# Binder recognition of a Domibacillus Mrr domain protein

The target is a restriction endonuclease type IV Mrr domain-containing protein from Domibacillus.

Target sequence: MPISLDRLKVPDEFVLTQEEVIEAVTDYFIKHGWTVQIEAASGGHDLVADKQEWNAYIKCKGSRGKRQQEGMVYDNTQLRGNTGDQIEKLIRAQGEAENPSLFIMANPGLDRMKWVVSKLETGLDKLDIIRMWIYPDRTIKWDIPAHLLRIARKLGIEKN

Starting minibinder sequence: MTVKKLEKEIKKIIKKYKSKGAKRFVKIAKGVLKQAKKKKDEKSVKKLVKNVNSVKILFKLFNR

Structure prediction before any mutation:
Amino acid sequence: MPISLDRLKVPDEFVLTQEEVIEAVTDYFIKHGWTVQIEAASGGHDLVADKQEWNAYIKCKGSRGKRQQEGMVYDNTQLRGNTGDQIEKLIRAQGEAENPSLFIMANPGLDRMKWVVSKLETGLDKLDIIRMWIYPDRTIKWDIPAHLLRIARKLGIEKN
Amino acid sequence: MTVKKLEKEIKKIIKKYKSKGAKRFVKIAKGVLKQAKKKKDEKSVKKLVKNVNSVKILFKLFNR
């Protein structure tokens, strides 16, 4: 159920739609030498990128829906549901991937979203799921499982 | 399709998006053009076509 920003105990620092997250992710990966494919899928769009025989499966969510009125954002229940959807789809991709691959969940880097994801960090690291945080100024911040850092950096992940 | 033909297509897309004031998609399309200028082989051209298609999809997502 969407909620007005006015009704949050602490308002979100900013708002991004799923489409804005997808655009920022696509810009980042193309800038760093990847080929990006965007496909329509249930619950949004699938992004698959490739570089040097590696794939990246990227699932993007926003902090509000495109059709919602401005000033309305996802409530905490919806954010948890969206996080669950991202993780489920990435686990499916892990089972289907035929090439060396990275698995990335991309979200707005706001405190409410980071709090939801922080409860899962140990599990996400064990599942080899990278967190990509998107900001309105196009700043990207990363949480990468330690054992993936070398290959991610070689492929242009964590570069500005 | 040749790299030269693909560069021509990307330049047309940049011109189209500039005329529509779509500054963010001009930026992304210029990134694809930069890739096209660096890469000359057939395998790279196929990948660049995919990037061009993705720019078009993004434009549609913001204009539907």

All structures here are computed models, so every effect on binding is a prediction rather than a measurement.

## 1. K39W and S54Q

The mutant carrying K39W and S54Q underperforms the starting design in silico. Binder K39, in a loop, only grazes target G33, whereas S54, on helix 3, hydrogen-bonds to the backbone of target V36 and rests against I38. The mutant has no reliable placement. Glutamine may be too long for serine's close approach to the strand, but the tryptophan could also be responsible.

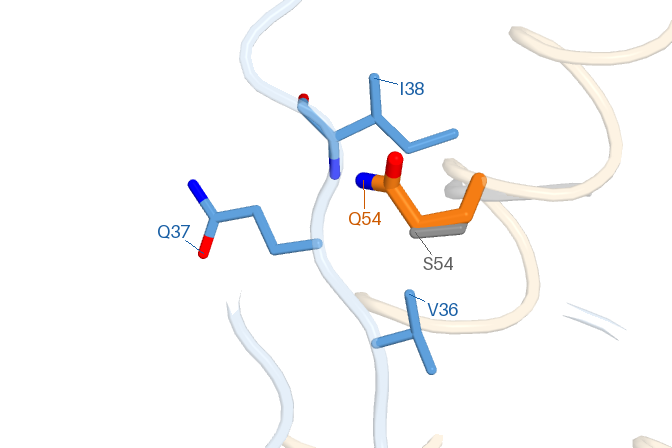
S54Q beside target V36, Q37 and I38, with the old side chain gray, the new one orange and target residues blue. Throughout, dashed lines are the polar contacts of just the one model drawn; the description keeps to bonds found in a majority of the models.

## 2. N51V

N51V underperforms the starting design in silico. The asparagine, on helix 3, lies against target I30 and T35 and hydrogen-bonds to the backbone of W34 and V36. Valine's side chain cannot make such bonds, which probably explains why the model finds no convincing complex.

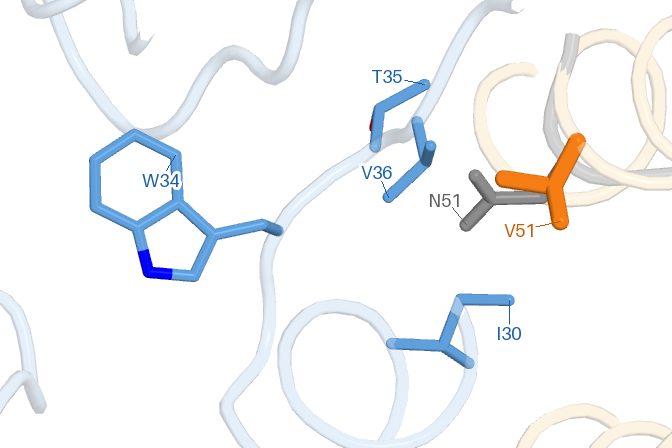
N51V with target I30, W34, T35 and V36.

## 3. L61M

With L61M, the binder outperforms the starting design in silico, and this mutant becomes the current lead. Leucine, late in helix 3, touches target H45 and bonds through its backbone to K66. Methionine instead lies against E19 and I22 on the target helix, perhaps because its flexible, unbranched chain reaches that surface more easily. Binder R24 also gains contact with target R138, while binder R64 loses its salt bridge to E19.

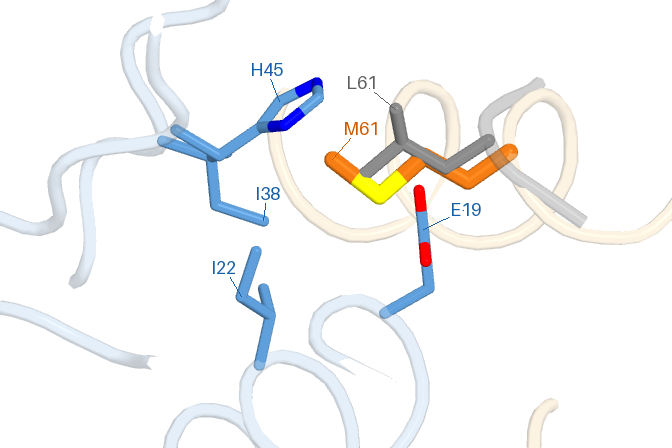
L61M with target E19, I22, I38 and H45.

## 4. K30E

K30E underperforms the current lead by a wide margin in silico. Binder K30, on helix 2, has no lasting contact with the target, yet the mutant cannot be placed with confidence. Direct contacts do not explain this, although reversing a charge could weaken attraction to the acidic target helix.

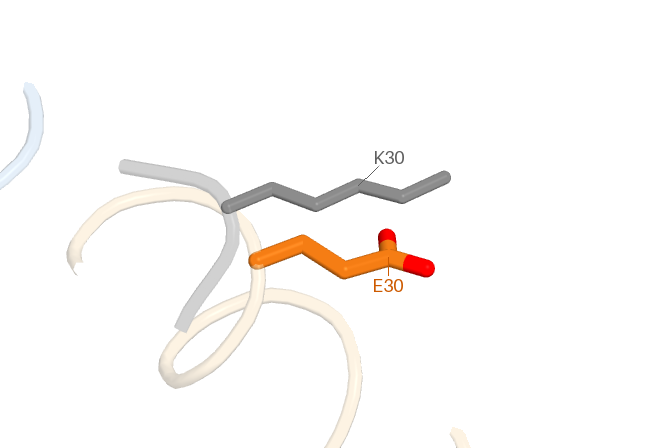
K30E, with no target residue close enough to be drawn.

## 5. G31Y

The G31Y mutant underperforms the current lead in silico. Glycine, on helix 2, just brushes target I30, and tyrosine leans on both I30 and K31 of the target. However, binder K27 loses its salt bridge to target D27, binder V32 leaves I30, and binder S54 loses its bond to the I38 backbone. The ring seems to gain local contact at the expense of the wider fit.

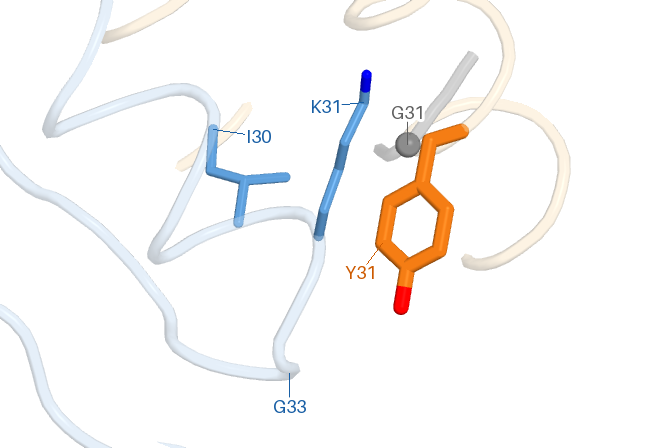
G31Y with target I30, K31 and G33.

## 6. I57Q

In silico, I57Q greatly underperforms the current lead. The isoleucine on helix 3 meets target I38, pairing branched hydrocarbon side chains. With glutamine, no dependable binding arrangement emerges, plausibly because a polar amide is a poor cover for this nonpolar spot.

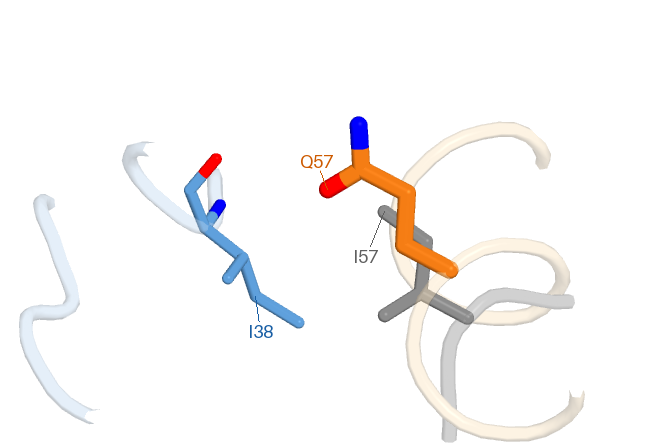
I57Q with target I38.

## 7. F62G

F62G underperforms the current lead heavily in silico. The phenylalanine near the end of helix 3 spreads across target E19, E20 and E23, acidic residues whose carbon stems also offer a packing surface. Glycine removes that cover and may loosen the helix, and the position of the binder becomes uncertain.

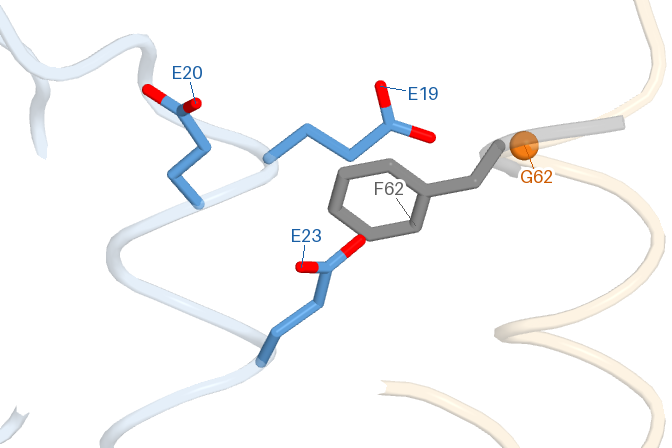
F62G with target E19, E20 and E23.

## 8. V55Q

The V55Q swap leaves a mutant that markedly underperforms the current lead in silico. Binder V55, on helix 3, makes no persistent target contact, so no lost interaction accounts for the mutant's unresolved placement. Valine may instead support the binder's own packing.

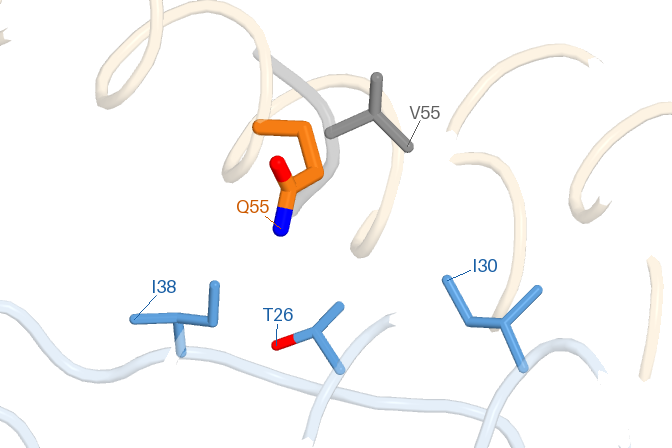
V55Q, laid onto the earlier design's pose, with target T26, I30 and I38.

## 9. F25Y and K47R

Together, F25Y and K47R underperform the current lead substantially in silico. Binder F25, on helix 2, skims target E23, and K47, on helix 3, rests on target T35. Both swaps look conservative, adding a hydroxyl and enlarging a positive group, yet no credible complex results. The loss cannot be assigned to either alone.

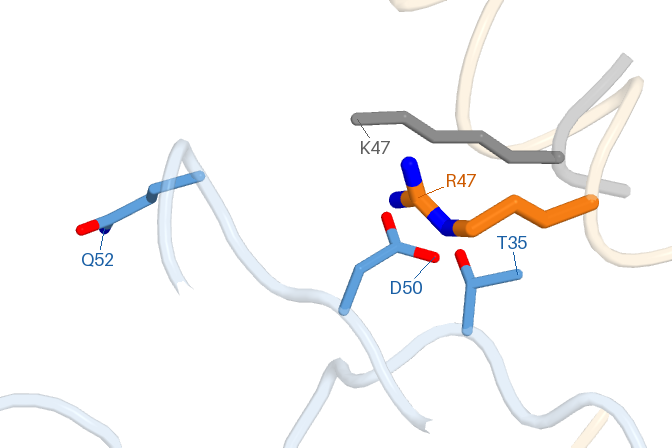
K47R, laid onto the earlier design's pose, with target T35, D50 and Q52.

## 10. L58F

L58F sharply underperforms the current lead in silico. This helix 3 leucine nestles among target I22, E23, T26 and I38, where the target's helix and strand meet. Phenylalanine is also hydrophobic, but the mutant has no trustworthy placement, suggesting that the site cannot accommodate a larger, rigid ring.

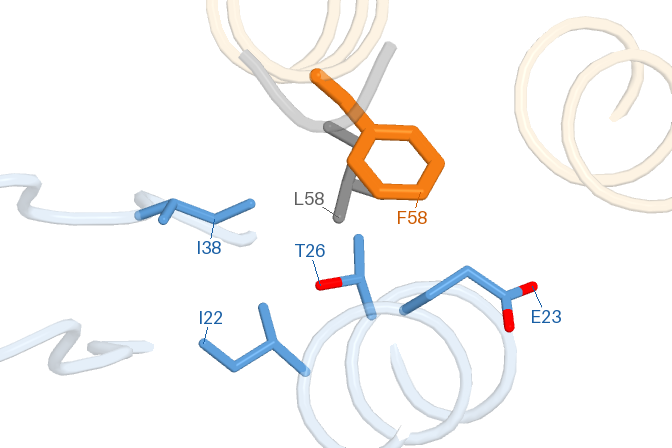
L58F, laid onto the earlier design's pose, with target I22, E23, T26 and I38.

## 11. K47Y

On its own, K47Y underperforms the current lead in silico. Tyrosine sits against target T35 as lysine does, while binder R24 loses contact with target R138. The ring finds no new partner, so its extra bulk apparently brings no benefit.

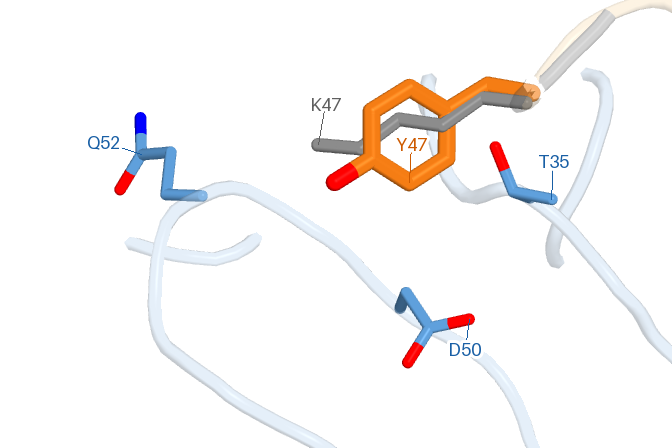
K47Y with target T35, D50 and Q52.

## 12. K50I

The K50I mutant outperforms the current lead by a wide margin in silico and takes its place. Lysine, on helix 3, touches target T35, whereas isoleucine covers both T35 and Q37. These side chains project from the same face of a strand, and a compact nonpolar group probably fits across them better than a mobile, charged one.

The binder also shifts. Its F25 reaches target I30, its I28 moves from target E23 to K31, and its K47 hydrogen-bonds to the target G33 backbone. The salt bridge from binder K27 to target D27 and the contact of binder V32 with I30 are lost.

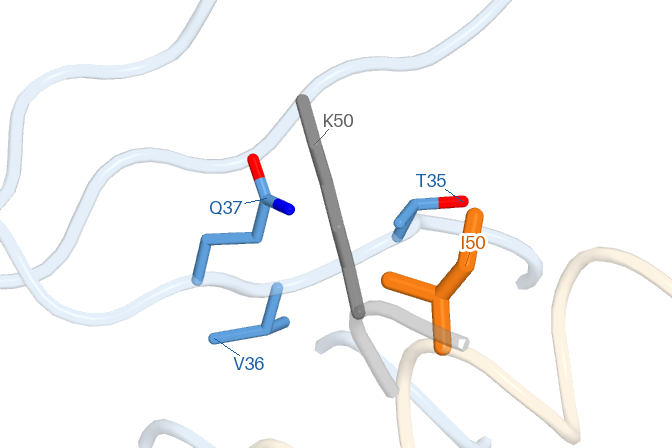
K50I with target T35, V36 and Q37.

## 13. F25I and K47E

Combining F25I with K47E gives a mutant that outperforms the current lead in silico, and both swaps are carried forward. Where binder F25 lies against target I30, the smaller isoleucine only grazes E23. Glutamate at binder position 47 trades lysine's bond to the target G33 backbone for contact with T35.

The binder shifts again, bringing its R24 and I28 against target E23 and restoring the bridge from its K27 to target D27. Binder I28, F59 and M61 lose contacts with target K31, E23 and G44, respectively. A better seating of helix 2 may underlie the gain, but neither swap can be credited separately.

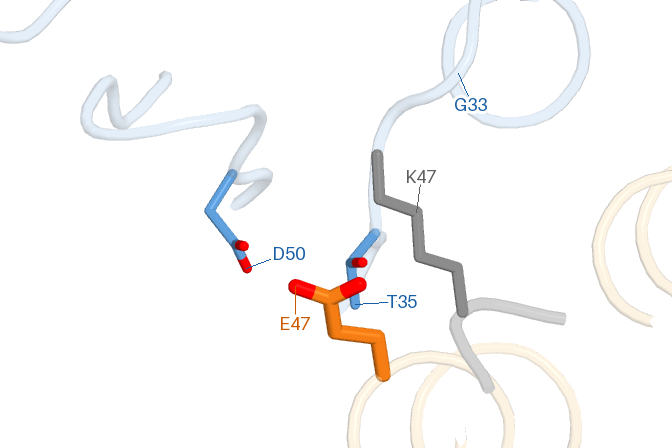
K47E with target G33, T35 and D50.

## 14. G31T

G31T strongly underperforms the current lead in silico. Threonine presses on target I30, which glycine merely brushes. Binder R24 gains a bond to the target P136 backbone and binder M61 touches H45, but binder S54 loses its bond to the I38 backbone. Tyrosine at position 31 breaks the same bond, suggesting that a side chain here disturbs how helix 3 meets the strand.

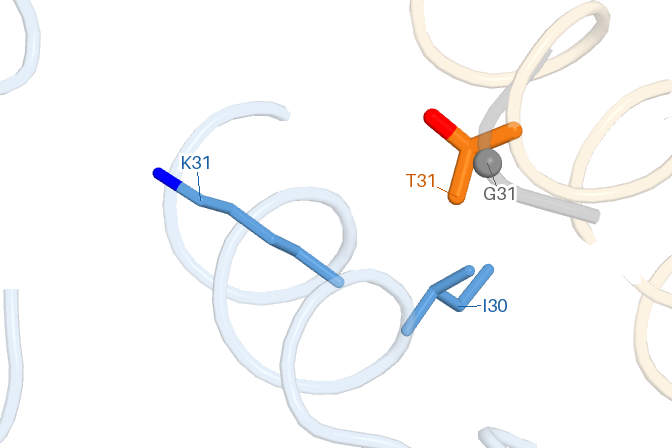
G31T with target I30 and K31.

## 15. N53E

The N53E mutant performs about level with the current lead in silico, and the swap is not kept. Neither asparagine nor glutamate at this helix 3 position holds a contact with the target, consistent with a site that tolerates added charge.

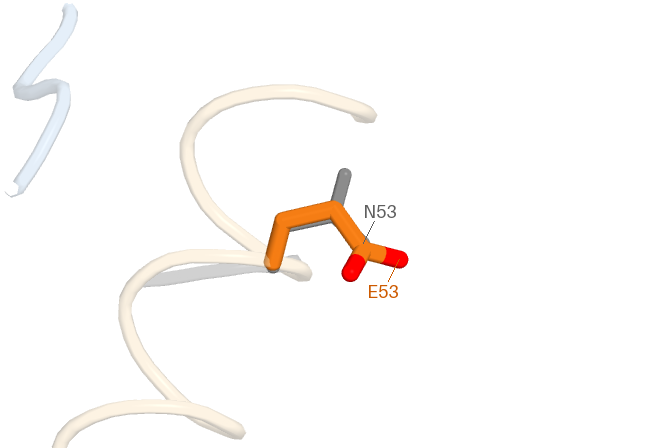
N53E, with no target residue close enough to be drawn.

## 16. I57K

With I57K, the binder severely underperforms the current lead in silico. Lysine keeps isoleucine's contact with target I38 and adds a hydrogen bond to its backbone, while binder S54 loses its own bond there. Binder R24 bonds to the target P136 backbone and binder M61 meets H45, evidently without compensating. Taken with the glutamine mutant, this suggests that I38 wants a nonpolar partner at position 57.

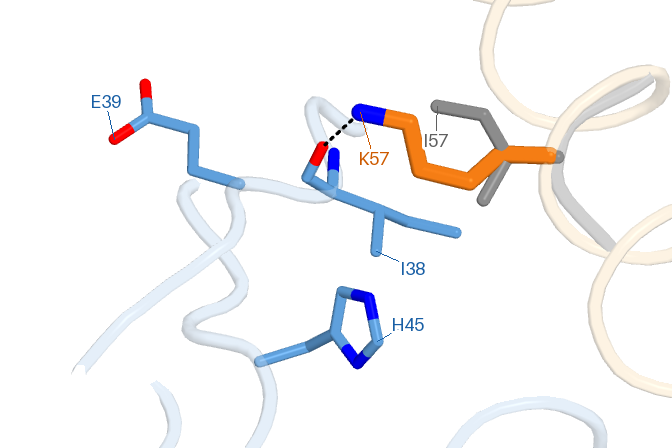
I57K with target I38, E39 and H45.

## 17. I28M

I28M roughly matches the current lead in silico, so isoleucine stays. On helix 2, isoleucine contacts target E23 and D27, whereas methionine lies along T26, D27 and I30. Binder K27 loses its salt bridge to D27, and binder N51 no longer touches target T35. The gains and losses appear to cancel.

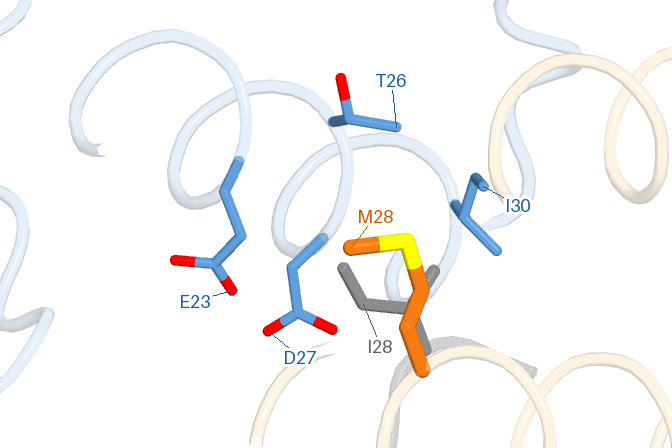
I28M with target E23, T26, D27 and I30.

## 18. R64S

R64S underperforms the current lead in silico and is not adopted. The arginine at the binder's C-terminus has no stable target contact in the lead. Serine lightly touches target K66, and binder R24 gains a bond to the target P136 backbone. These contacts do not explain the decline, though losing a positive charge near the acidic target helix might contribute.

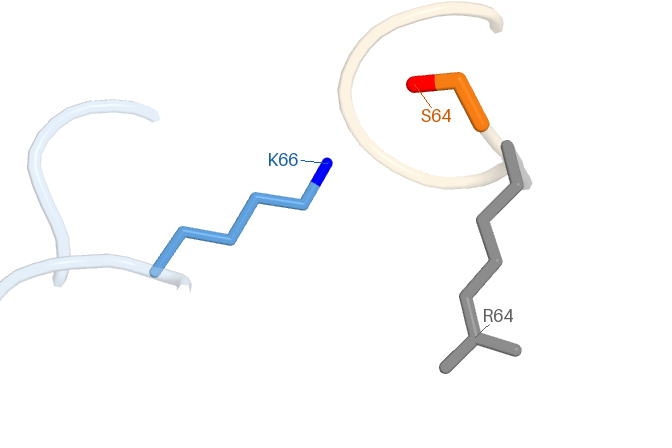
R64S with target K66.

## The resulting design

The best design overall comes from mutant 13 and carries F25I, K47E, K50I and L61M. It far outperforms the starting design in silico, and its interface is predicted with confidence.

Final sequence: MTVKKLEKEIKKIIKKYKSKGAKRIVKIAKGVLKQAKKKKDEKSVKELVINVNSVKILFKMFNR

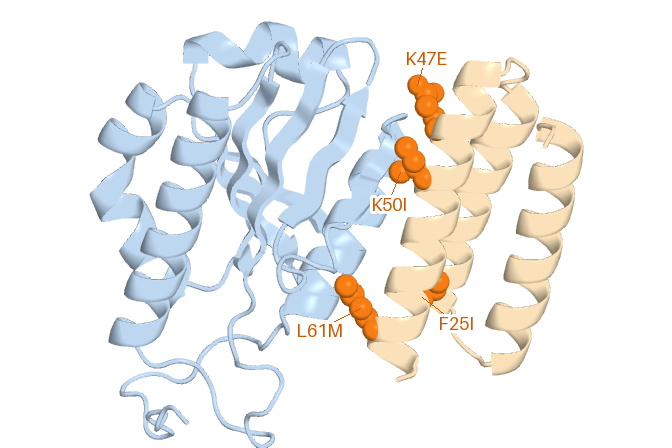
The whole final complex, with the target pale blue, the binder pale orange and side chains that differ from the start as orange spheres.

## What this target wants

The predictions favor a binder whose helix 3 lies along the target's T35 to I38 strand and the neighboring helix. Binder N51 and S54 supply short polar side chains that hydrogen-bond to the strand's backbone. Nonpolar binder residues surround them: I50 over target T35 and Q37, I57 against I38, L58 between helix and strand, M61 against E19 and I22, and F62 across E19, E20 and E23.

On binder helix 2, the favored arrangement has K27 bridging to target D27, Q35 bonding to the target I30 backbone, V32 against I30, and isoleucine or methionine at position 28. Glycine is preferred at position 31. Binder I25 and E47 are supported only as a pair.

The models disfavor polar replacements for binder I57 or V55, a ring at position 58, tyrosine at 47, valine at 51 and loss of the F62 side chain. They also favor keeping binder K30 and R64, although neither holds a steady target contact. An added contact is not enough for a predicted gain, especially when it costs binder S54 its bond to the target strand.